The target is an anaerobic dehydrogenase from the FCB group, or possibly one domain of it: MNVFAEVEDHPGYYIFKCPGCGLAHYVNTNPEFGIVWQFNGNLVKPTISPSLFVNASGLNPTTPKCHSFIKEGKIEFLNDCTHELAGKIIDLTEI

The starting binder is a nanobody, numbered sequentially along its chain, as is the target: EVQLVESGGGLVQAGGSLRLSCVASGIIVGLHIMAWYRQPPGNERDWVATINNRGTHYADSVKGRFTVSRDNAKNTLYLQMNSLEPEDTATYYCWDDTYEIWGQGTLVTVSS

Modelled complex:
């Protein structure tokens, strides 16, 4: 089943459930909407490039640092994440 | 291009109220983790409030006085500031956690 969903009325904007922080994260592939990621187009086994880094600065005290690669439908958390899945590789779940 | 544009700042007497707006382009305010920060004159930027898919969160210094909200149809983030104090004087910034993008800021001055 799909682990990425395209946002309605925003072609090329995708959302997924992050198992590390429990928040939804966003990946844009449409240059009309700003900074873009490369995406293999596969909603079941997505691969994106480059990495995704939410709250990288740590300035937001209410959310963890969440640094990851998404490859073939798996999320690879780097060791600089501040949540419990830092350094782990987890399958993304149906959205 | 991603842009965050704050407005609604100004001069207000202590005890007064202001509503700040942050109009966004290149991001979807209703989906992203969005926050308000402020930078008092001569000081570091301080976190004020966050809105995400789990709700709203506030710094202790503003709880009960400030409310963050958003209007998804206008792609706009708001900060309602009530019972303002001189210590709330700062430039207020809108922030997006994913892109780590700041707006230009809007100045709030609270006089005694």
């Amino acid at each position: 089943m799909n682990v990425f969903a395209e946002v309605e009325d925003h072609p090329g904007y995708y959302i997924f459930k992050c198992p590390g922080c429990g928040l939804a994260h966003y990946v844009n592939t449409n240059p009309e909407f700003g900074i873009v990621w490369q995406f293999n187009g596969n909603l079941v086994k997505p691969t994106i490039s480059p990495s995704l880094f939410v709250n990288a600065s740590g300035l937001n005290p209410t959310t963890p640092k969440c640094h990851s690669f998404i490859k073939e439908g798996k999320i690879e958390f780097l060791n600089d994440c501040t949540h419990e899945l830092a350094g782990k590789i987890i399958d993304l779940t149906e959205i | 291009e991603v842009q965050l544009v704050e407005s609604g700042g100004g001069l207000v007497q202590a005890g007064g109220s202001l509503r700040l707006s942050c109009v966004a382009s290149g991001i979807i305010v209703g989906l992203h983790i969005m926050a308000w920060y402020r930078q008092p004159p001569g000081n570091e930027r301080d976190w004020v409030a966050t809105i995400n898919n789990r709700g709203t969160h506030y710094a202790d210094s503003v709880k009960g006085r400030f409310t963050v909200s958003r209007d998804n149809a206008k792609n706009t983030l708001y900060l309602q500031m009530n019972s303002l104090e001189p210590e709330d004087t700062a430039t207020y910034y809108c922030w997006d956690d994913t892109y780590e993008i700041w707006g230009q800021g809007t100045l709030v001055t609270v006089s005694s």

All structures and effects on binding here are a computer model's presumably reasonable guesses, not measurements.

If we mutate the binder's Ile33 to Thr, Arg54 to Gly and Tyr99 to Glu, does it hold the target any differently? Yes, its predicted hold is far weaker. This candidate cannot be placed reliably, so the starting design remains the template, our best so far. There, Ile33 and Arg54 lie against the target's Leu23, and Tyr99 against its Ile35 and Trp37. Stripping away so much nonpolar surface plausibly hurts.

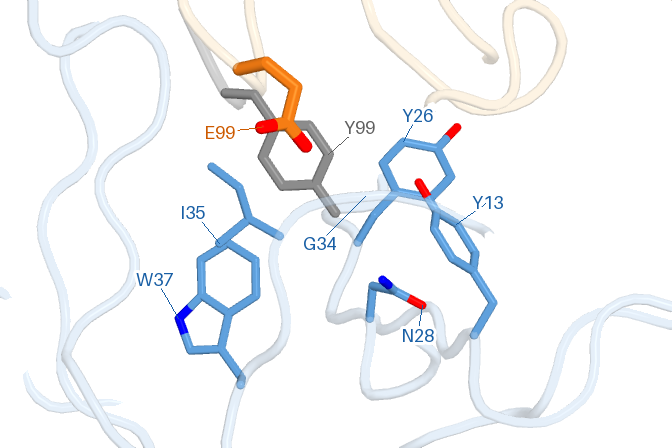
Tyr99 to Glu near the target's Ile35 and Trp37, with the old side chain gray, the new orange and target residues blue. Here and below, any dashes link polar atoms that lie close in one sampled model; the text follows the consensus of the predictions, so the two can differ.

Is binding better after Asn53 to Val and Tyr99 to Phe? No, it is predicted to be far worse, with no dependable pose. Phe cannot make Tyr99's hydrogen bond to the backbone of the target's Ile35, and Val removes a polar group beside its Leu23. Either could matter.

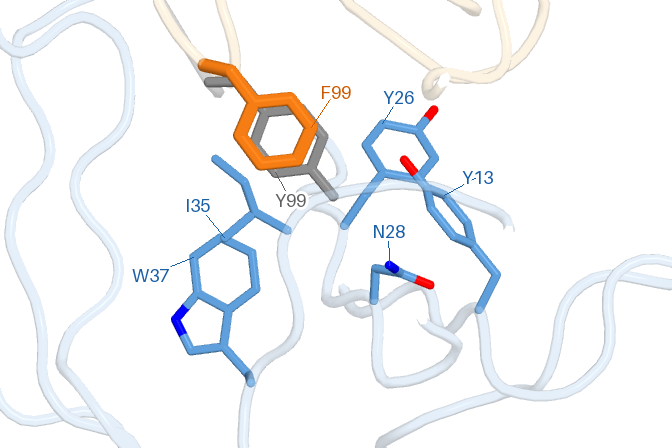
Tyr99 to Phe near the target's Ile35 and Trp37.

Do Asn53 to Ser, Thr98 to Tyr and Tyr99 to Leu cost us any binding? No, predicted binding improves, and this candidate becomes the template. In CDR3, Thr98 only grazed the target, whereas Tyr98 meets its Tyr26, Trp37, Leu52 and Val54 and hydrogen-bonds to its Tyr26 backbone. A ring seems to suit this greasy patch. In CDR2, Ser53 gains a hydrogen bond to the target's Ala24 backbone. Leu99 still touches the target's Ile35, so Tyr99's hydrogen bond is dispensable here.

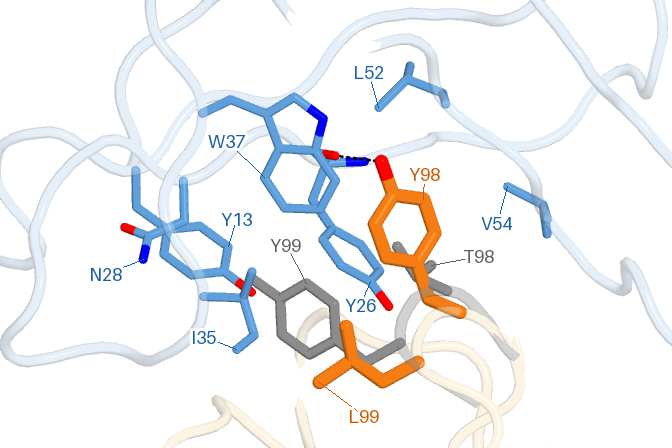
Thr98 to Tyr and Tyr99 to Leu near the target's Tyr26, Ile35, Trp37 and Val54.

Is the candidate with His32 to Lys, Ser53 to Tyr and Glu100 to Ser an improvement? No, it is a large predicted step backward, and its position is uncertain. All three original residues make hydrogen bonds: His32 to the target's Tyr13 and Tyr26, Ser53 to its Ala24, and Glu100 to its Ala56 and Ser57. The replacements probably differ too much in reach to preserve them.

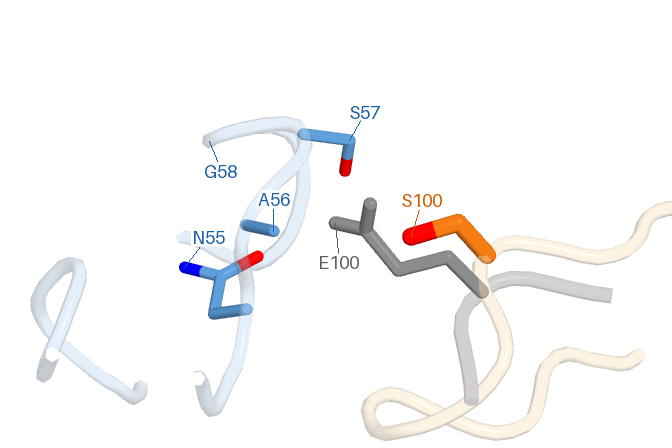
Glu100 to Ser near the target's Ala56 and Ser57.

Do Asn52 to Gly and Tyr98 to Phe make a weaker or stronger partner? Weaker, the prediction suggests. Gly52 has no side chain to rest on the target's Leu23, and neighboring Ser53 loses its hydrogen bond. Phe98 keeps most of the ring's packing but loses the target's Leu52 and the bond to its Tyr26 backbone. The two effects cannot be separated.

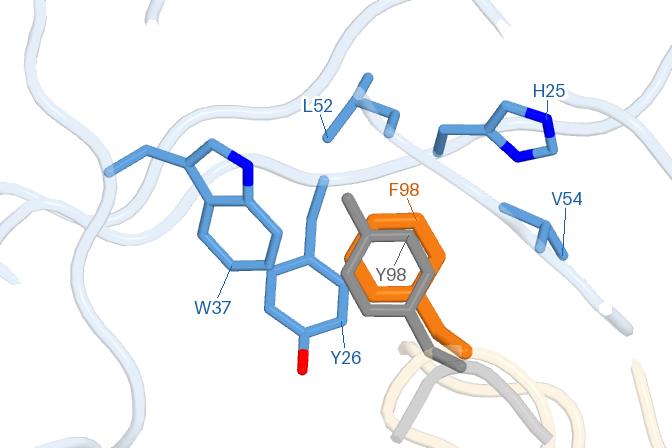
Tyr98 to Phe near the target's Tyr26, Trp37 and Leu52.

With Ile28 to Leu, Leu31 to Val and Tyr98 to His, does the grip change? Yes, it is modelled as firmer, and this becomes the template. In CDR1, Leu28 stays on the target's His10 and Tyr13, while Val31 trades its Tyr13 for Ile15, a good nonpolar match. Asp97 gains a hydrogen bond to the target's Thr63. His98 gives up the same contacts that Phe98 did, so those are not essential.

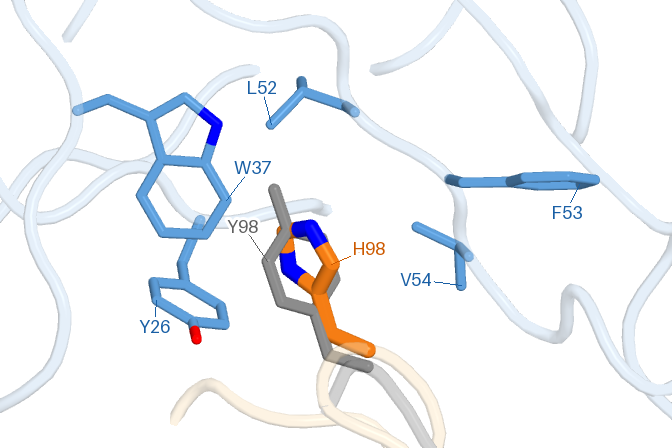
Tyr98 to His near the target's Tyr26, Trp37 and Val54.

Is binding better after Leu28 to Ser, His32 to Met and Asp97 to Asn? No, computed binding is much worse. Small, polar Ser28 loses the target's Tyr13. Met32 packs there but cannot reproduce the histidine's hydrogen bond, and uncharged Asn97 loses the one to the target's Thr63. New bonds to the target's Tyr26 apparently do not compensate.

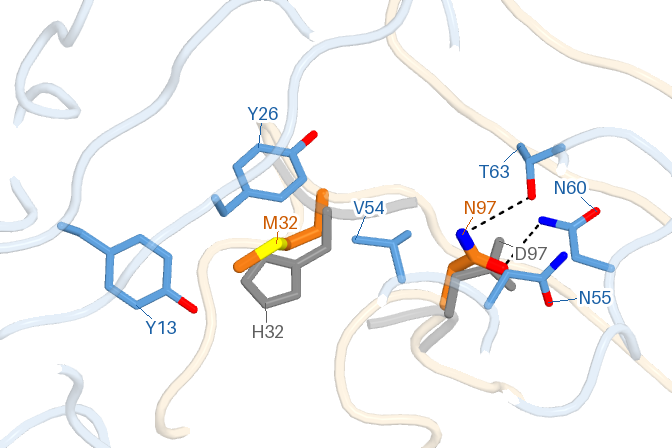
Asp97 to Asn and His32 to Met near the target's Tyr13, Tyr26, Asn60 and Thr63.

Do Leu28 to Tyr and Val31 to Phe cost us anything? No, they bring a predicted gain, and both enter the template. Tyr28 packs with the target's His10, Tyr13 and Phe33, and its backbone hydrogen-bonds to the latter two. Phe31 covers the target's Val7 and Ile15. Nearby, Ile27 settles against the target's Gly34 and Ile35, and the Gly30 backbone bonds to its Tyr13. The rings seem to seat the whole loop more snugly.

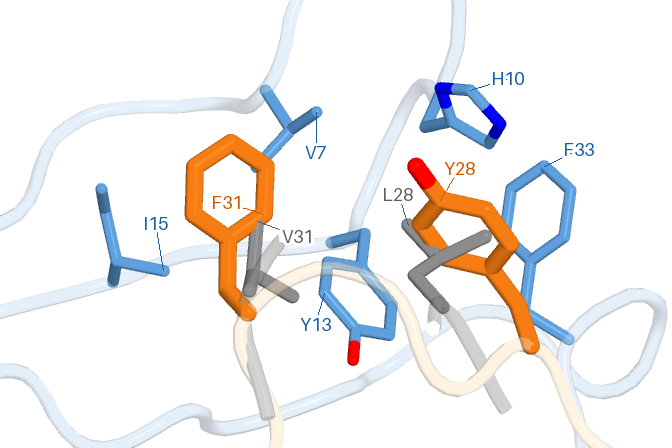
Leu28 to Tyr and Val31 to Phe near the target's Val7, His10, Tyr13, Ile15 and Phe33.

Do Ile33 to Asn, Asn52 to Leu and His98 to Ile improve on the template? No, predicted binding falls sharply. Leu52 and Ile98 keep their predecessors' partners, but polar Asn33 hardly reaches the target's Leu23. Hydrogen bonds from Tyr37 to the target's Asn60 and from Thr50 to its Thr62 also vanish, suggesting a wider disturbance.

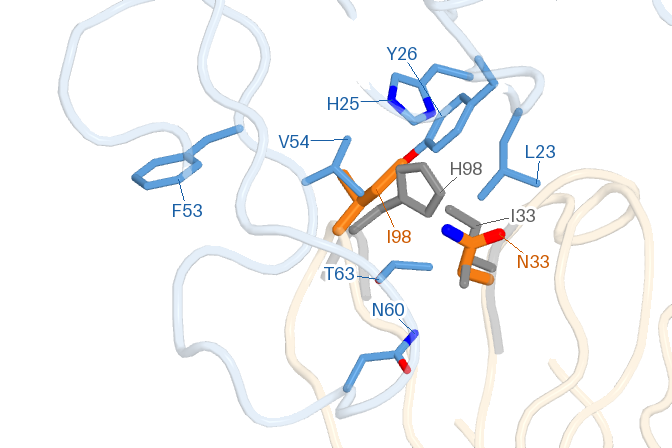
His98 to Ile and Ile33 to Asn near the target's Leu23, Tyr26 and Val54.

Is a candidate with Tyr28 to Leu, Phe31 to Leu and Ile33 to Thr weaker or stronger? Much weaker, by prediction. Leu28 loses the target's Phe33 and both backbone hydrogen bonds, Leu31 loses its Ile15, and Thr33 only brushes its Leu23. Ile27 and Gly30 let go too, consistent with the rings having supported CDR1.

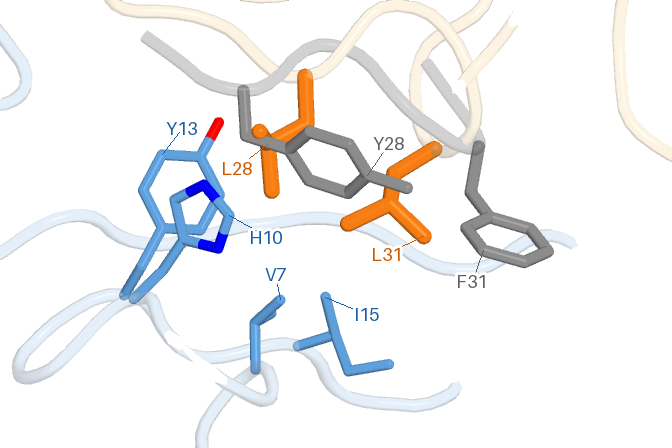
Tyr28 to Leu and Phe31 to Leu near the target's Val7, His10, Tyr13 and Ile15, with the old binder laid onto the new pose.

If we swap in Phe31 to Leu, Ser53 to Gly and Leu99 to Gln, does the hold change? Yes, the modelled hold loosens greatly. Leu31 leaves the target's Val7 and Ile15 for its His10, Tyr13 and Tyr26, and Ile27 loses its contacts. Gly53 has no hydroxyl to offer the target's Ala24. Gln99 gains contact with the target's Ile35, apparently too little in return.

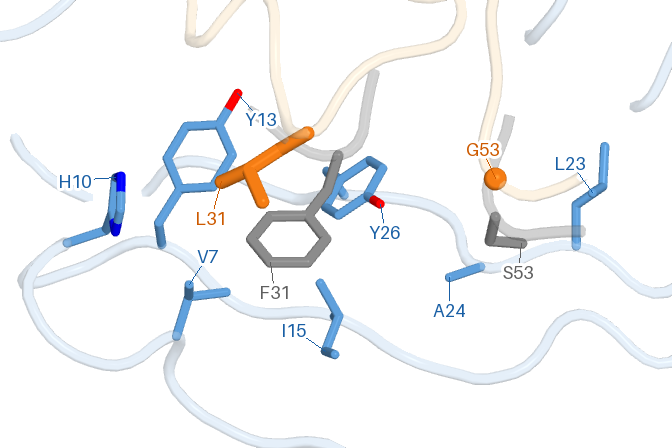
Phe31 to Leu and Ser53 to Gly near the target's Val7, Ile15, Ala24 and Tyr26.

Is binding better after Thr50 to Ser, His98 to Asn and Glu100 to Val? No, it is expected to be far worse. Ser50 loses the target's Thr62, and Asn98 its Val54. Val100 has no carboxylate to accept hydrogen bonds from the target's Ala56 and Ser57, so a polar anchor disappears along with the packing.

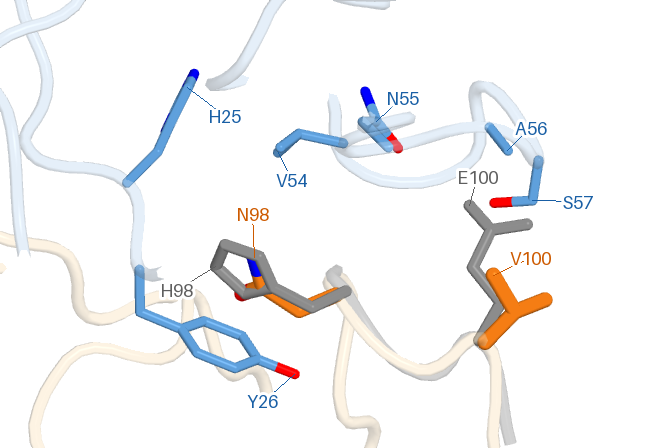
Glu100 to Val and His98 to Asn near the target's Val54, Ala56 and Ser57.

Do Tyr28 to Ala, Val29 to Leu and His32 to Met cost us binding? Yes, the predicted loss is large. Ala28 is too short to pack on the target's His10 and Tyr13, and Leu29 finds no lasting partner. Met32 again forfeits the histidine's hydrogen bond to the target's Tyr13.

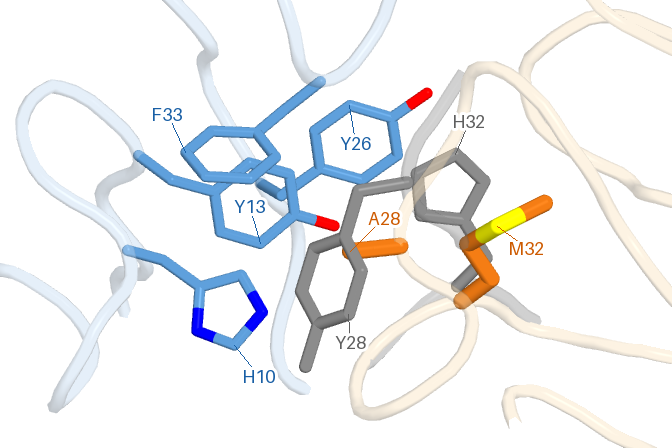
Tyr28 to Ala and His32 to Met near the target's His10, Tyr13, Tyr26 and Phe33.

Is the candidate with Tyr28 to Ile, Ser53 to Asp and Arg54 to Lys an improvement? No, it is a major predicted setback. Asp53 and Lys54 preserve the old contacts. Ile28 packs on the same residues as the tyrosine, but its backbone hydrogen bonds disappear, as do the contacts of Ile27 and Gly30. Packing alone may not hold CDR1 in place.

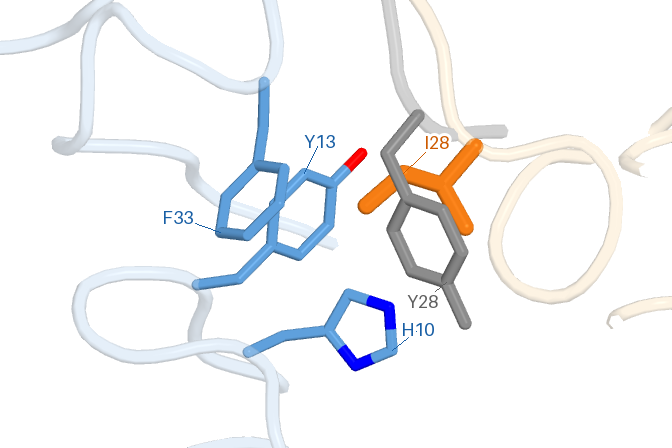
Tyr28 to Ile near the target's His10, Tyr13 and Phe33.

Do Gly26 to Arg and Ile33 to Thr make a weaker or stronger partner? Weaker, according to the model. Arg26, like the glycine, only skims the target. Smaller, more polar Thr33 again slips off the target's Leu23, a plausible cause, though Ile27 and Gly30 also lose contacts near the new arginine.

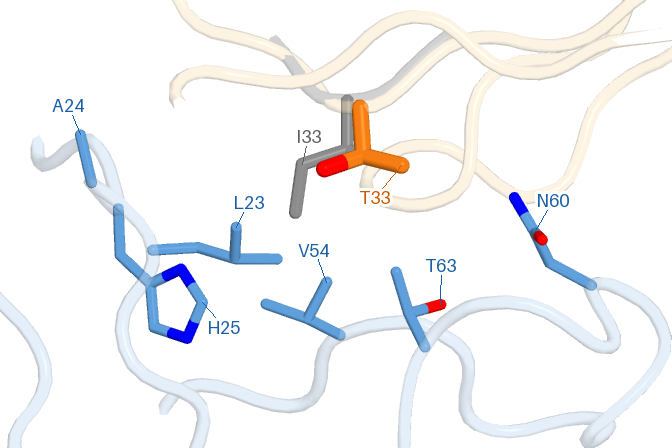
Ile33 to Thr near the target's Leu23, Asn60 and Thr63.

With Ile33 to Thr, Ser53 to Glu and Asp97 to Arg, does the binder hold on differently? Yes, its predicted hold is far poorer, and no trustworthy pose emerges. Asp97 hydrogen-bonds to the target's Asn60 and Thr63, a job for which long, positive Arg seems ill suited. The other mutations also put contacts with the target's Leu23 and Ala24 at risk.

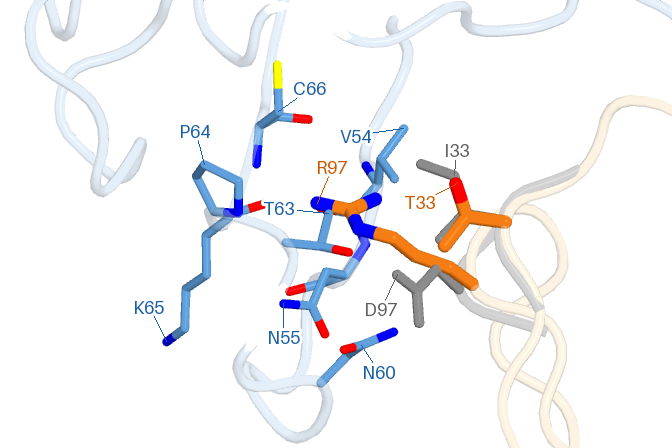
Asp97 to Arg and Ile33 to Thr near the target's Asn55, Asn60 and Thr63, with the candidate laid onto the template's pose.

Is binding better after Gly26 to Asn, Trp95 to Tyr and Asp97 to Tyr? No, it is computed to be worse. Asn26 stays peripheral, and Tyr95 still rests on the target's Leu59. Tyr97 keeps the backbone pairing with the target's Asn55 but loses the hydrogen bonds to its Asn60 and Thr63, which added packing seemingly cannot replace.

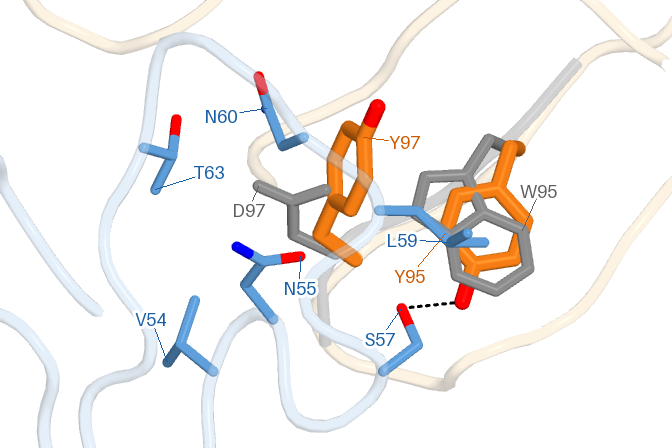
Asp97 to Tyr and Trp95 to Tyr near the target's Asn55, Leu59, Asn60 and Thr63.

Do Ile27 to Asn, Phe31 to Trp and Ser53 to Pro cost us anything? Yes, much predicted binding is lost, and the pose is unresolved. Asn27 is a polar substitute beside the target's Ile35, Trp31 may crowd its Val7 and Ile15, and Pro53 cannot donate a hydrogen bond to its Ala24.

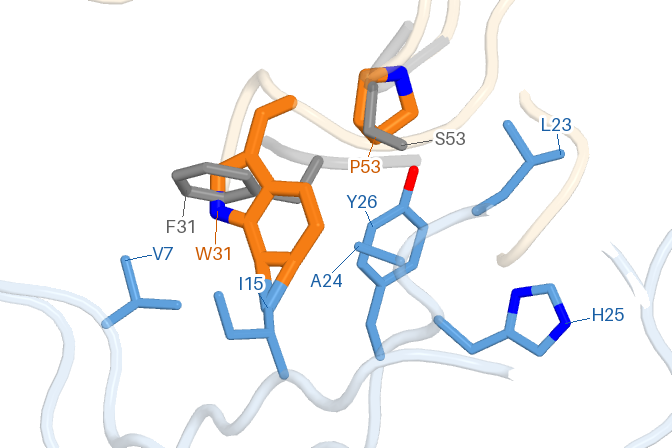
Phe31 to Trp and Ser53 to Pro near the target's Val7, Ile15 and Ala24.

Do Arg54 to Tyr and Asp97 to Glu improve on the template? No, predicted binding is far worse. Tyr54 keeps the target's Leu23, and Glu97 still bonds to its Asn60 and Thr63. However, the backbone pairing with the target's Asn55 breaks, and Tyr37 and Thr50 lose hydrogen bonds. The longer acid may push the chains out of alignment.

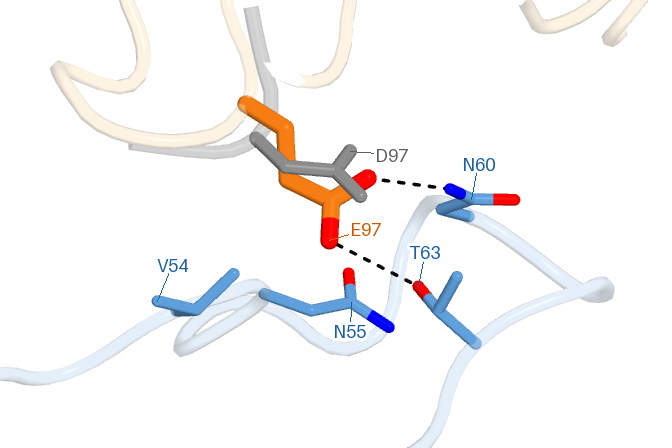
Asp97 to Glu near the target's Asn55, Asn60 and Thr63.

The best design carries Ile28 to Tyr, Leu31 to Phe, Asn53 to Ser, Thr98 to His and Tyr99 to Leu. It is predicted to bind far better than the start, with a confidently modelled interface: EVQLVESGGGLVQAGGSLRLSCVASGIYVGFHIMAWYRQPPGNERDWVATINSRGTHYADSVKGRFTVSRDNAKNTLYLQMNSLEPEDTATYYCWDDHLEIWGQGTLVTVSS

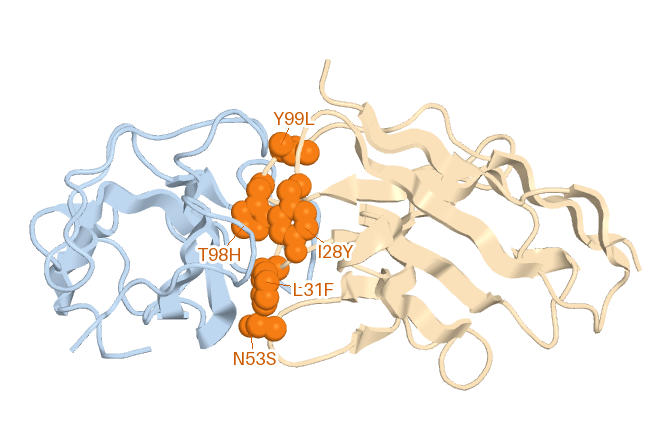
The final complex, with the target pale blue, the binder pale orange and side chains that differ from the start as orange spheres.

Mutations always came in groups, so preferences at single positions are inferences. In CDR1, the predictions favor aromatic Tyr28 among the target's His10, Tyr13 and Phe33, Phe31 on its Val7 and Ile15, and nonpolar Ile27 by its Ile35. They also favor His32 bonding to the target's Tyr13 and nonpolar Ile33 on its Leu23. Elsewhere they favor small, hydrogen-bonding Ser53 at the target's Ala24 and a ring such as His98 over its Tyr26 and Val54.

Along the target's loop from Asn55 to Thr63, the predictions favor precise polar partners: short, acidic Asp97, longer Glu100, and the hydroxyls of Thr50 and framework Tyr37, with Trp47, Trp95 and Trp102 packing alongside. They argue against shrinking the CDR1 rings, making position 33 polar, placing glycine in the contacting part of CDR2, or changing the length or charge of Asp97.